# Substitutions in an antibody Fv directed against a putative pterin-4-alpha-carbinolamine dehydratase

The surface covered by the binder was a largely helical face of a putative pterin-4-alpha-carbinolamine dehydratase, together with the tail at its C-terminus. Charged and hydrophobic side chains lay side by side there. Every structure and binding outcome described here was computed rather than measured.

Target sequence: MPDLLSDGEIEKALKGMDGWSHDDVYHWLFKDFSFDNFGSAVTFVNRIAEIAEEMNHHPDILIFAYSSVKITTTTHDANGITNKDIALAESIEILISG

Starting Fv: VH: QVQLQESGPGLVKPSETLSLTCTVSGFSDDEYQVHWVRQAPGKGLEWLGVINLKGKTSYNTPFTSRLTISVDTSKNQFSLKLSSVTAADTAVYYCARQYLIYLQHWGQGTLVTVSS VL: EIVLTQSPDFQSVTPKEKVTITCRASQSVTSNLHWYQQKPDQSPKLLIKHASKLASGIPSRFSGSGSGTDFTLTINSLEAEDAATYYCQQSLWRPSTFGQGTKLEIK

Folding the sequences together gives this model.
């Protein structure tokens, strides 16, 4: 109950994060990222994996279309979005932004 | 071995522009971010801003009108310019390289004194 | 802006003692809180990442705990070389912020 976020709380958190979307049917946060080549996409995936292990919260990661990456996060135990999902998305933005 | 080195003049006159360079070496990552952090004598750490290799920046709010951070990727050099300085800008200035989401590597720092 | 408040500001400690330093955030930073050690006339050095994960090369007498707003750095058996100022930093919210610092001195 302290973990699960309402739709309003999710929308508020997403206002600070460009390109993240909420799927309210499957209860996912997701974003697509594009890179110059496959090697850069794989490097990004490895950085996400290290963050996920340090946070003990793991997204779904899909490399597709040669050099694009889709990151999808949810909290399975809560059947929805928690602050862990928001923190993961925000950590990814810190990783790639200035 | 990752190394960062700050350089620039140690003395700057009031109202002028403080200008520093950070040179980064010792690693082969093609994506990383450099932060600038300062520390006034006897005081704590103050975050100034961050830049990535594409030139995208984010600045601490009090500095948005005076601070410019830039990068020359061909030289792995990051620059800081702080305009209209006063004695309050006297500090040790650090550059630090972000790994993942924390500041893993720090330069040695350079003292800048603002005085006539 | 997220304010990080450390406690205590200063502590005089005896070697071999256990030392506890706290950091309280004005709003949740989840686990995106990191600890740095700064010895006199030196650059800061990363100690603890993600609230509780020991940075590479840091002795096991250091540990960190907490999440959300309340965080703790612990030194289980203080050594003389641990005399330094310790800072927490949150990296989640812009602008990134540091705590005001906790200075440890050897008594």
């Amino acid at each position: 109950m302290p973990d699960l976020l309402s739709d309003g709380e999710i929308e508020k958190a997403l206002k600070g994060m460009d390109g993240w979307s909420h799927d309210d049917v499957y209860h996912w946060l997701f974003k697509d990222f594009s890179f110059d080549n496959f090697g850069s996409a794989v490097t990004f995936v490895n950085r996400i994996a290290e963050i996920a292990e340090e946070m003990n919260h793991h997204p779904d990661i899909l490399i597709f279309a040669y050099s694009s990456v889709k990151i999808t996060t949810t909290t399975h135990d809560a059947n929805g979005i928690t602050n862990k999902d928001i923190a993961l998305a925000e950590s990814i933005e810190i990783l790639i932004s200035g | 071995q990752v190394q960062l080195q700050e350089s620039g003049p140690g003395l700057v006159k009031p109202s002028e522009t403080l200008s520093l360079t950070c040179t980064v070496s010792g690693f082969s990552d093609d994506e990383y971010q450099v932060h600038w952090v300062r520390q006034a004598p006897g005081k704590g750490l103050e975050w100034l801003g961050v830049i990535n290799l594409k030139g995208k920046t984010s600045y601490n709010t009090p500095f948005t009108s005076r601070l410019t951070i830039s990068v020359d990727t061909s030289k792995n050099q990051f620059s800081l310019k702080l305009s209209s300085v006063t004695a309050a800008d006297t500090a040790v200035y650090y550059c630090a390289r972000q790994y993942l989401i924390y500041l893993q590597h720090w330069g040695q720092g350079t003292l800048v004194t603002v005085s006539s | 802006e997220i304010v990080l408040t450390q406690s205590p500001d200063f502590q005089s400690v005896t070697p071999k003692e256990k030392v506890t330093i706290t950091c309280r955030a004005s709003q949740s930073v989840t686990s995106n809180l990191h600890w740095y050690q700064q010895k006199p006339d030196q650059s800061p050095k990363l100690l603890i990442k993600h609230a509780s994960k020991l940075a590479s090369g840091i002795p096991s007498r250091f540990s960190g705990s907490g999440s959300g707003t309340d965080f703790t750095l612990t030194i289980n058996s203080l050594e003389a070389e641990d005399a330094a100022t310790y800072y927490c930093q949150q990296s989640l919210w812009r602008p990134s912020t540091f705590g005001q610092g906790t200075k440890l001195e050897i008594k």

Residues are numbered sequentially along each chain. Binder residues are marked HC (heavy chain) or LC (light chain), and unmarked residues belong to the target. Each trial modified the parent sequence, meaning the best design up to that point.

Trial 1. HC Glu31Phe in CDR-H1 replaced a residue without a stable target contact, and LC Ser31Ala in CDR-L1 replaced one that grazed Met55. Carrying both, the binder was predicted to bind far better than the parent sequence, and both were kept. HC Phe31 lay against Phe35, Ser40, Thr43 and Phe44, whereas LC Ala31 made no lasting contact. Covering this partly aromatic patch probably explained the gain, although neither substitution was tested alone.

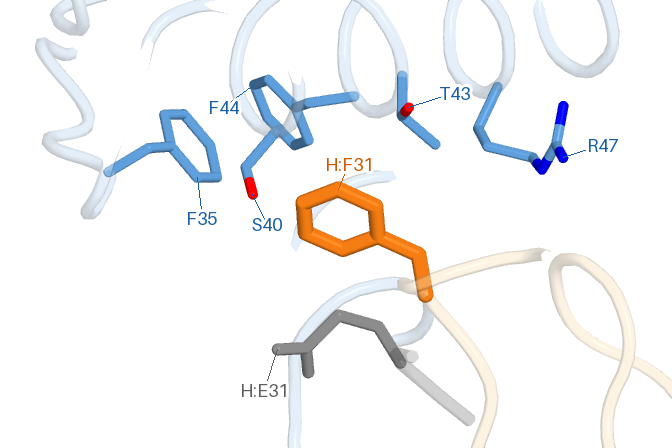
HC Glu31Phe beside target Phe35, Ser40, Thr43 and Phe44, with the old side chain gray, the new one orange and target residues blue. Dashes in these pictures mark polar contacts in a single prediction; only those that persist from model to model count as bonds in the text.

Trial 2. HC Asp29Trp, HC Tyr99Gln and LC Ser91Val were combined. HC Asp29 had formed a salt bridge with Arg47, HC Tyr99 had rested on Arg47 and hydrogen-bonded to Glu50, and LC Ser91 had brushed Ile94. Against the target, the set made for a far worse predicted binder and was discarded. The complex could not be modelled reliably, so the loss of the salt bridge was only one possible cause.

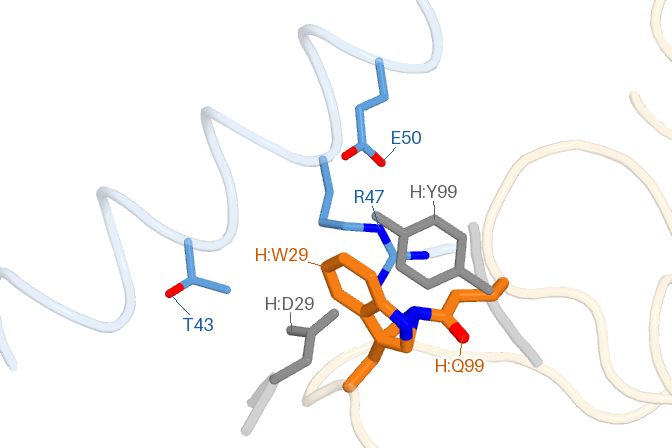
HC Tyr99Gln and HC Asp29Trp near target Thr43, Arg47 and Glu50.

Trial 3. HC Val50Ser altered a CDR-H2 residue just within reach of Gly98, and HC Leu100Gln a CDR-H3 residue seated against Arg47, Glu50 and Ile51. A large impairment was predicted, and the parent sequence stood. No dependable binding geometry emerged. Both substitutions added polarity, and glutamine may have been poorly suited to covering Ile51 and the aliphatic stems of its charged neighbours.

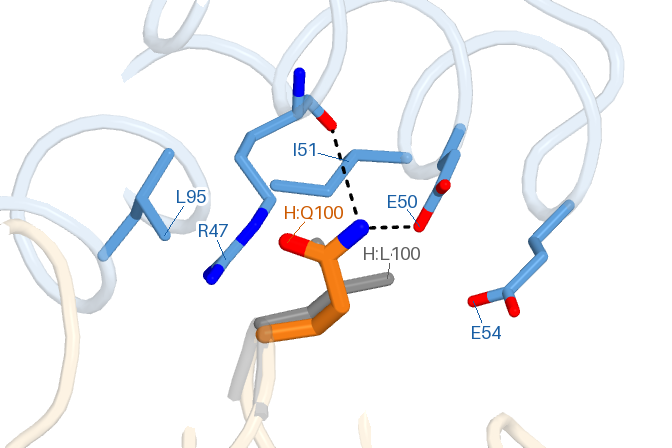
HC Leu100Gln among target Arg47, Glu50, Ile51, Glu54 and Leu95.

Trial 4. HC Tyr102Met, LC Thr30Ile and LC Leu92Ile replaced, respectively, hydrogen-bond partners of Glu54 and Glu90 and a residue lying against Glu90. Predicted binding moved in neither direction, and none was retained. HC Met102 only skimmed Glu54, LC Ile30 met Asn83, Ile86 and Ala87, and LC Ile92 stayed on Glu90. New packing may have offset the lost hydrogen bonds.

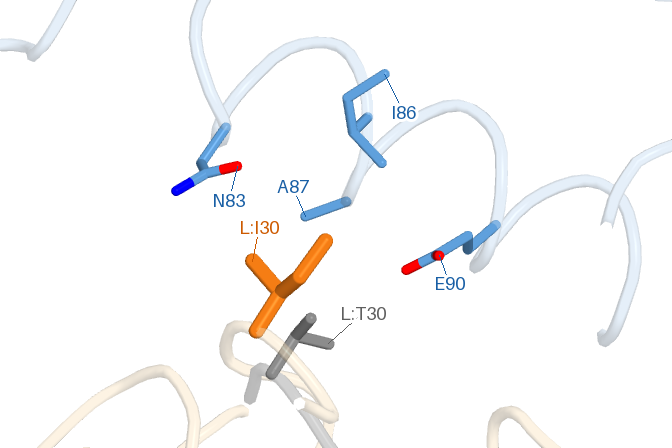
LC Thr30Ile beside target Asn83, Ile86, Ala87 and Glu90.

Trial 5. HC Tyr102Arg alone replaced the CDR-H3 tyrosine that leaned on Glu54 and hydrogen-bonded to it. Carrying the arginine, the binder was expected to bind much like the parent sequence, which remained in place. HC Arg102 formed a salt bridge with Glu54, apparently an even exchange, perhaps because pairing charges carries a desolvation cost.

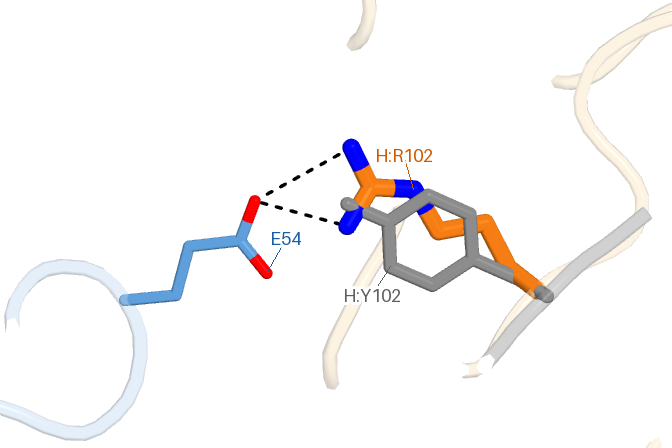
HC Tyr102Arg next to target Glu54.

Trial 6. HC Leu100Trp changed the leucine on Arg47, Glu50 and Ile51, and LC Ser91Met the CDR-L3 serine bordering Ile94. The pair made for a much poorer binder in the prediction and was dropped. The Fv could not be placed with confidence. Both side chains had grown, so crowding at either site was plausible.

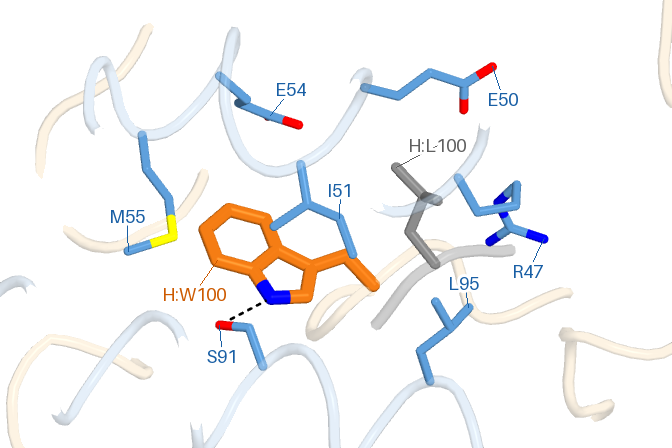
HC Leu100Trp among target residues including Arg47, Glu50, Ile51 and Leu95.

Trial 7. HC Lys56Phe, at a CDR-H2 position touching Gly98, was paired with HC Tyr102Arg, at the hydrogen bond to Glu54. The computed result was a severe impairment, and neither was kept. The modelled arrangement was uncertain. Because the arginine alone had been neutral, the phenylalanine or the combination was implicated, possibly through loss of a positive charge near the target's C-terminus.

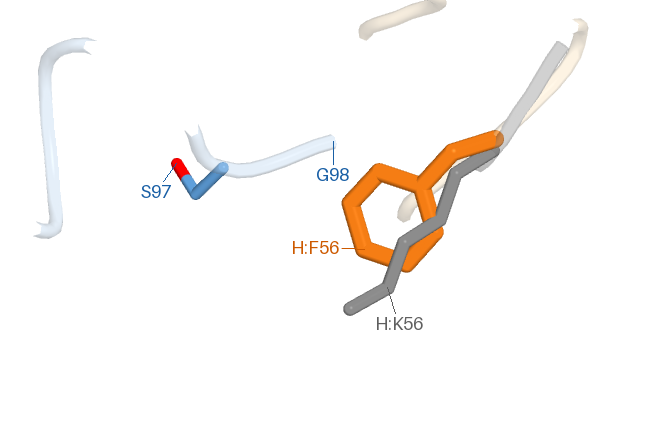
HC Lys56Phe near target Ser97 and Gly98, with the variant laid onto the pose of the parent sequence.

Trial 8. HC Phe31His, HC Ser58Arg and HC Tyr102Phe altered the ring on the Phe35 and Phe44 patch and the residues hydrogen-bonded to the Gly98 backbone and to Glu54. Predicted binding went sharply downward, and the set was rejected. With no trustworthy complex, the effects of a more polar ring, a bulkier side chain and a missing hydroxyl could not be separated.

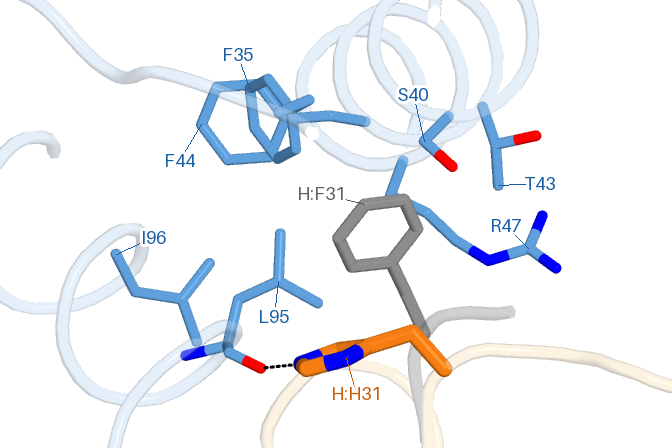
HC Phe31His beside target residues including Phe35, Ser40, Thr43 and Phe44.

Trial 9. HC Asp30Glu lengthened a residue that scarcely reached Ser40, and LC Thr30Leu replaced a hydrogen-bond partner of Glu90. Carrying both, the binder was predicted to bind better and became the parent sequence. HC Glu30 lay against Ser40 and hydrogen-bonded to it, while LC Leu30 covered Asn83, Ile86 and Ala87. Longer reach and added hydrophobic contact could each have helped, though similar packing had brought no net gain in trial 4.

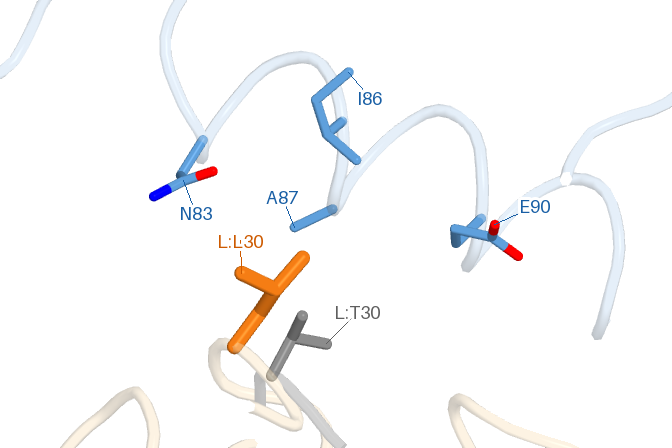
LC Thr30Leu beside target Asn83, Ile86, Ala87 and Glu90.

Trial 10. LC Trp93Lys replaced a CDR-L3 residue in marginal contact with Glu90. Against the target, it made for a better predicted binder and was carried forward. LC Lys93 formed a salt bridge with Glu90, and LC Asn32 gained a hydrogen bond to target Ser91. As this was the only substitution, charge complementarity was the likely explanation.

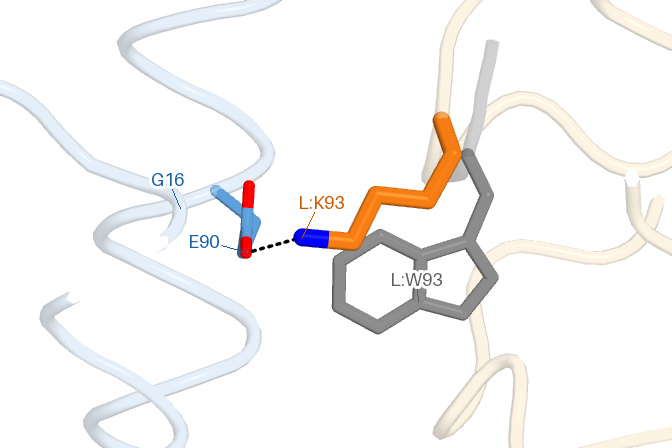
LC Trp93Lys with target Gly16 and Glu90.

Trial 11. HC Phe31Lys, HC Leu100Arg and LC Arg94Tyr were introduced together. The phenylalanine had contacted Phe35, Thr43, Phe44 and Ile96, and the leucine Arg47, Glu50 and Ile51. The arginine had rested on Ile94 and hydrogen-bonded to Ser97 and the Gly98 backbone. A large impairment was computed, and the parent sequence was retained. No reliable complex was obtained, but placing charges at hydrophobic contacts and disturbing the bonds to the tail were both credible causes.

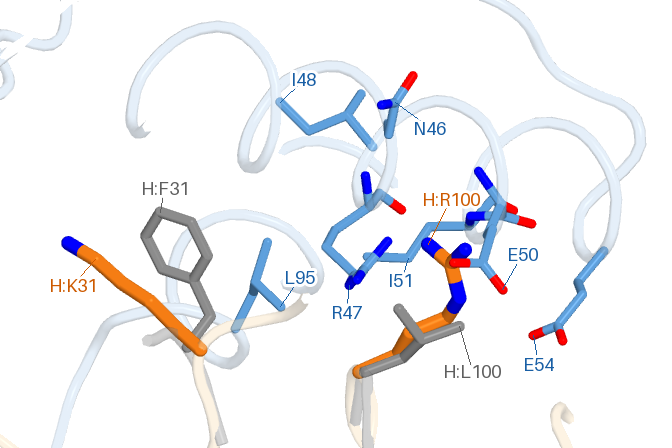
HC Leu100Arg and HC Phe31Lys, laid onto the pose of the parent sequence, near target residues including Arg47, Glu50 and Ile51.

Trial 12. HC Asp29Arg reversed the charge of the CDR-H1 residue paired with Arg47. The predicted direction of binding was downward, and the substitution was set aside. HC Arg29 found no stable partner, and hydrogen bonds to the target's tail were rearranged. The lost salt bridge, perhaps with repulsion from Arg47, probably accounted for the decline.

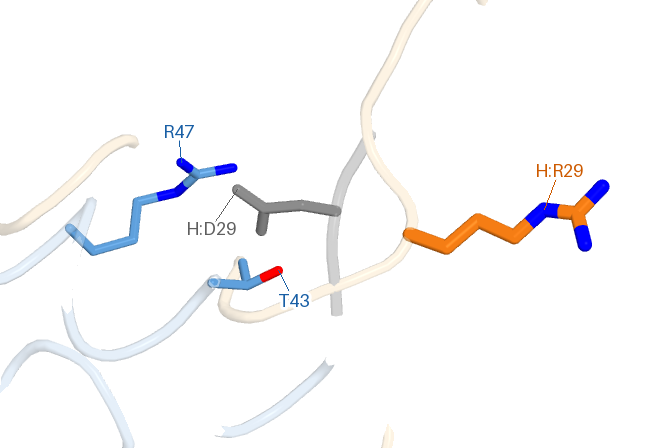
HC Asp29Arg near target Thr43 and Arg47.

Trial 13. HC Tyr99His, LC Leu30Ile and LC Leu92Tyr changed the residues lying, respectively, on Arg47 and Glu50, on the patch around Ile86, and on Glu90. Carrying all three, the binder was expected to bind better than the parent sequence, and all were adopted. HC His99 only grazed Glu50, losing the hydrogen bond to it, while LC Ile30 and LC Tyr92 kept their predecessors' partners. Nearby, LC Lys93 settled against Glu90 and hydrogen-bonded to the Gly16 backbone. The benefit may have been indirect, since contacts at the substituted positions did not explain it.

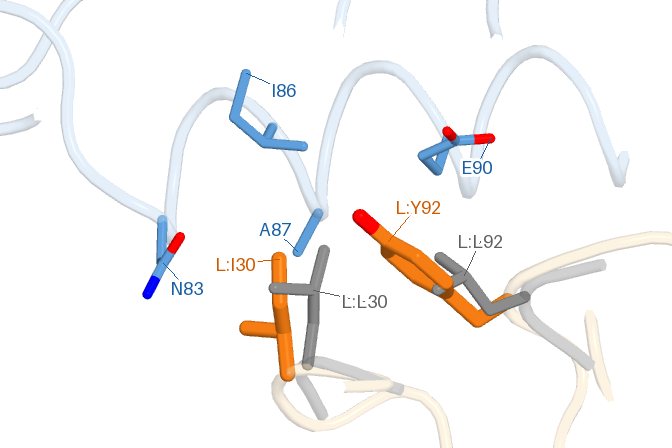
LC Leu30Ile and LC Leu92Tyr beside target Asn83, Ile86, Ala87 and Glu90.

Trial 14. LC Lys53Thr shortened a CDR-L2 residue resting on Glu54, and LC Ser91Tyr enlarged the serine at the edge of Ile94. Together they made for a far worse modelled binder and were not kept. LC Thr53 lost touch with the target. LC Tyr91 pressed against Ile94, but HC Asn52 and HC Ser58 released Gly98, and LC Lys93 released Gly16. The ring may have wedged the partners apart.

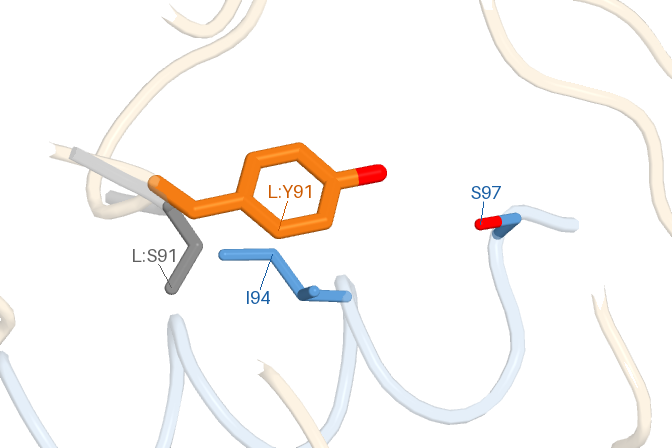
LC Ser91Tyr near target Ile94 and Ser97.

Trial 15. HC Val50His replaced a residue packed against Gly98, and HC Gln98Val one hydrogen-bonded to the Ile94 backbone. The prediction was a large impairment, leaving the parent sequence unchanged. HC His50 touched Ser97 and Gly98 only lightly, HC Val98 made no persistent contact, and HC Gln33, HC Asn52 and HC Ser58 all lost contacts with Gly98. The pair appeared to have disrupted the site holding the target's tail.

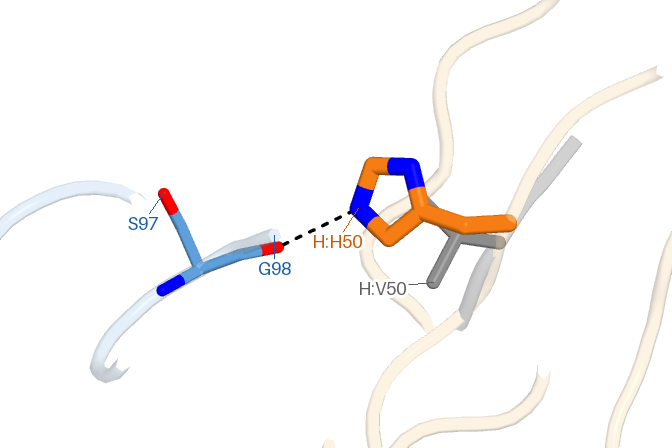
HC Val50His near target Ser97 and Gly98.

The best design overall came from trial 13. It differed from the start by HC Asp30Glu, HC Glu31Phe, HC Tyr99His, LC Thr30Ile, LC Ser31Ala, LC Leu92Tyr and LC Trp93Lys. Its interface was modelled with confidence, and it was predicted to bind far better than the starting Fv.

Final Fv: VH: QVQLQESGPGLVKPSETLSLTCTVSGFSDEFYQVHWVRQAPGKGLEWLGVINLKGKTSYNTPFTSRLTISVDTSKNQFSLKLSSVTAADTAVYYCARQHLIYLQHWGQGTLVTVSS VL: EIVLTQSPDFQSVTPKEKVTITCRASQSVIANLHWYQQKPDQSPKLLIKHASKLASGIPSRFSGSGSGTDFTLTINSLEAEDAATYYCQQSYKRPSTFGQGTKLEIK

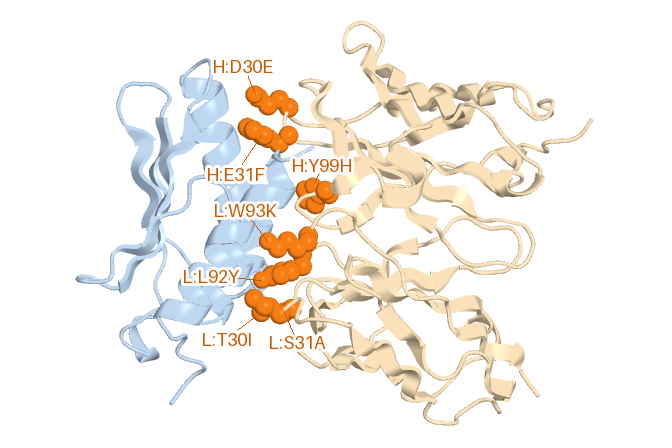
The whole final complex, with the target pale blue, the binder pale orange and side chains that differ from the start shown as orange spheres.

The predictions favored hydrophobic contacts flanked by matched charges. The hydrophobic contacts came from an aromatic ring at HC 31 against Phe35 and Phe44, leucine at HC 100 against Ile51, isoleucine at HC 101 against Ile94, and a branched aliphatic residue at LC 30 near Ile86. Around them, the preferred design had acids at HC 29 and HC 30 for Arg47 and Ser40, and lysine at LC 93 for Glu90. Glu54 was met by LC Lys49, LC His50, LC Lys53 and either tyrosine or arginine at HC 102. The target's C-terminal residues were held mainly through their backbone, by hydrogen bonds from HC Gln33, HC Asn52, HC Ser58, HC Gln98 and LC Arg94.

The predictions disfavored arginine at HC 29. They also went against polar or charged residues at HC 31, polar or bulky ones at HC 100, side chains larger than serine at LC 91, and substitutions around the target's tail, although these cautions rest mainly on trials with several substitutions at once.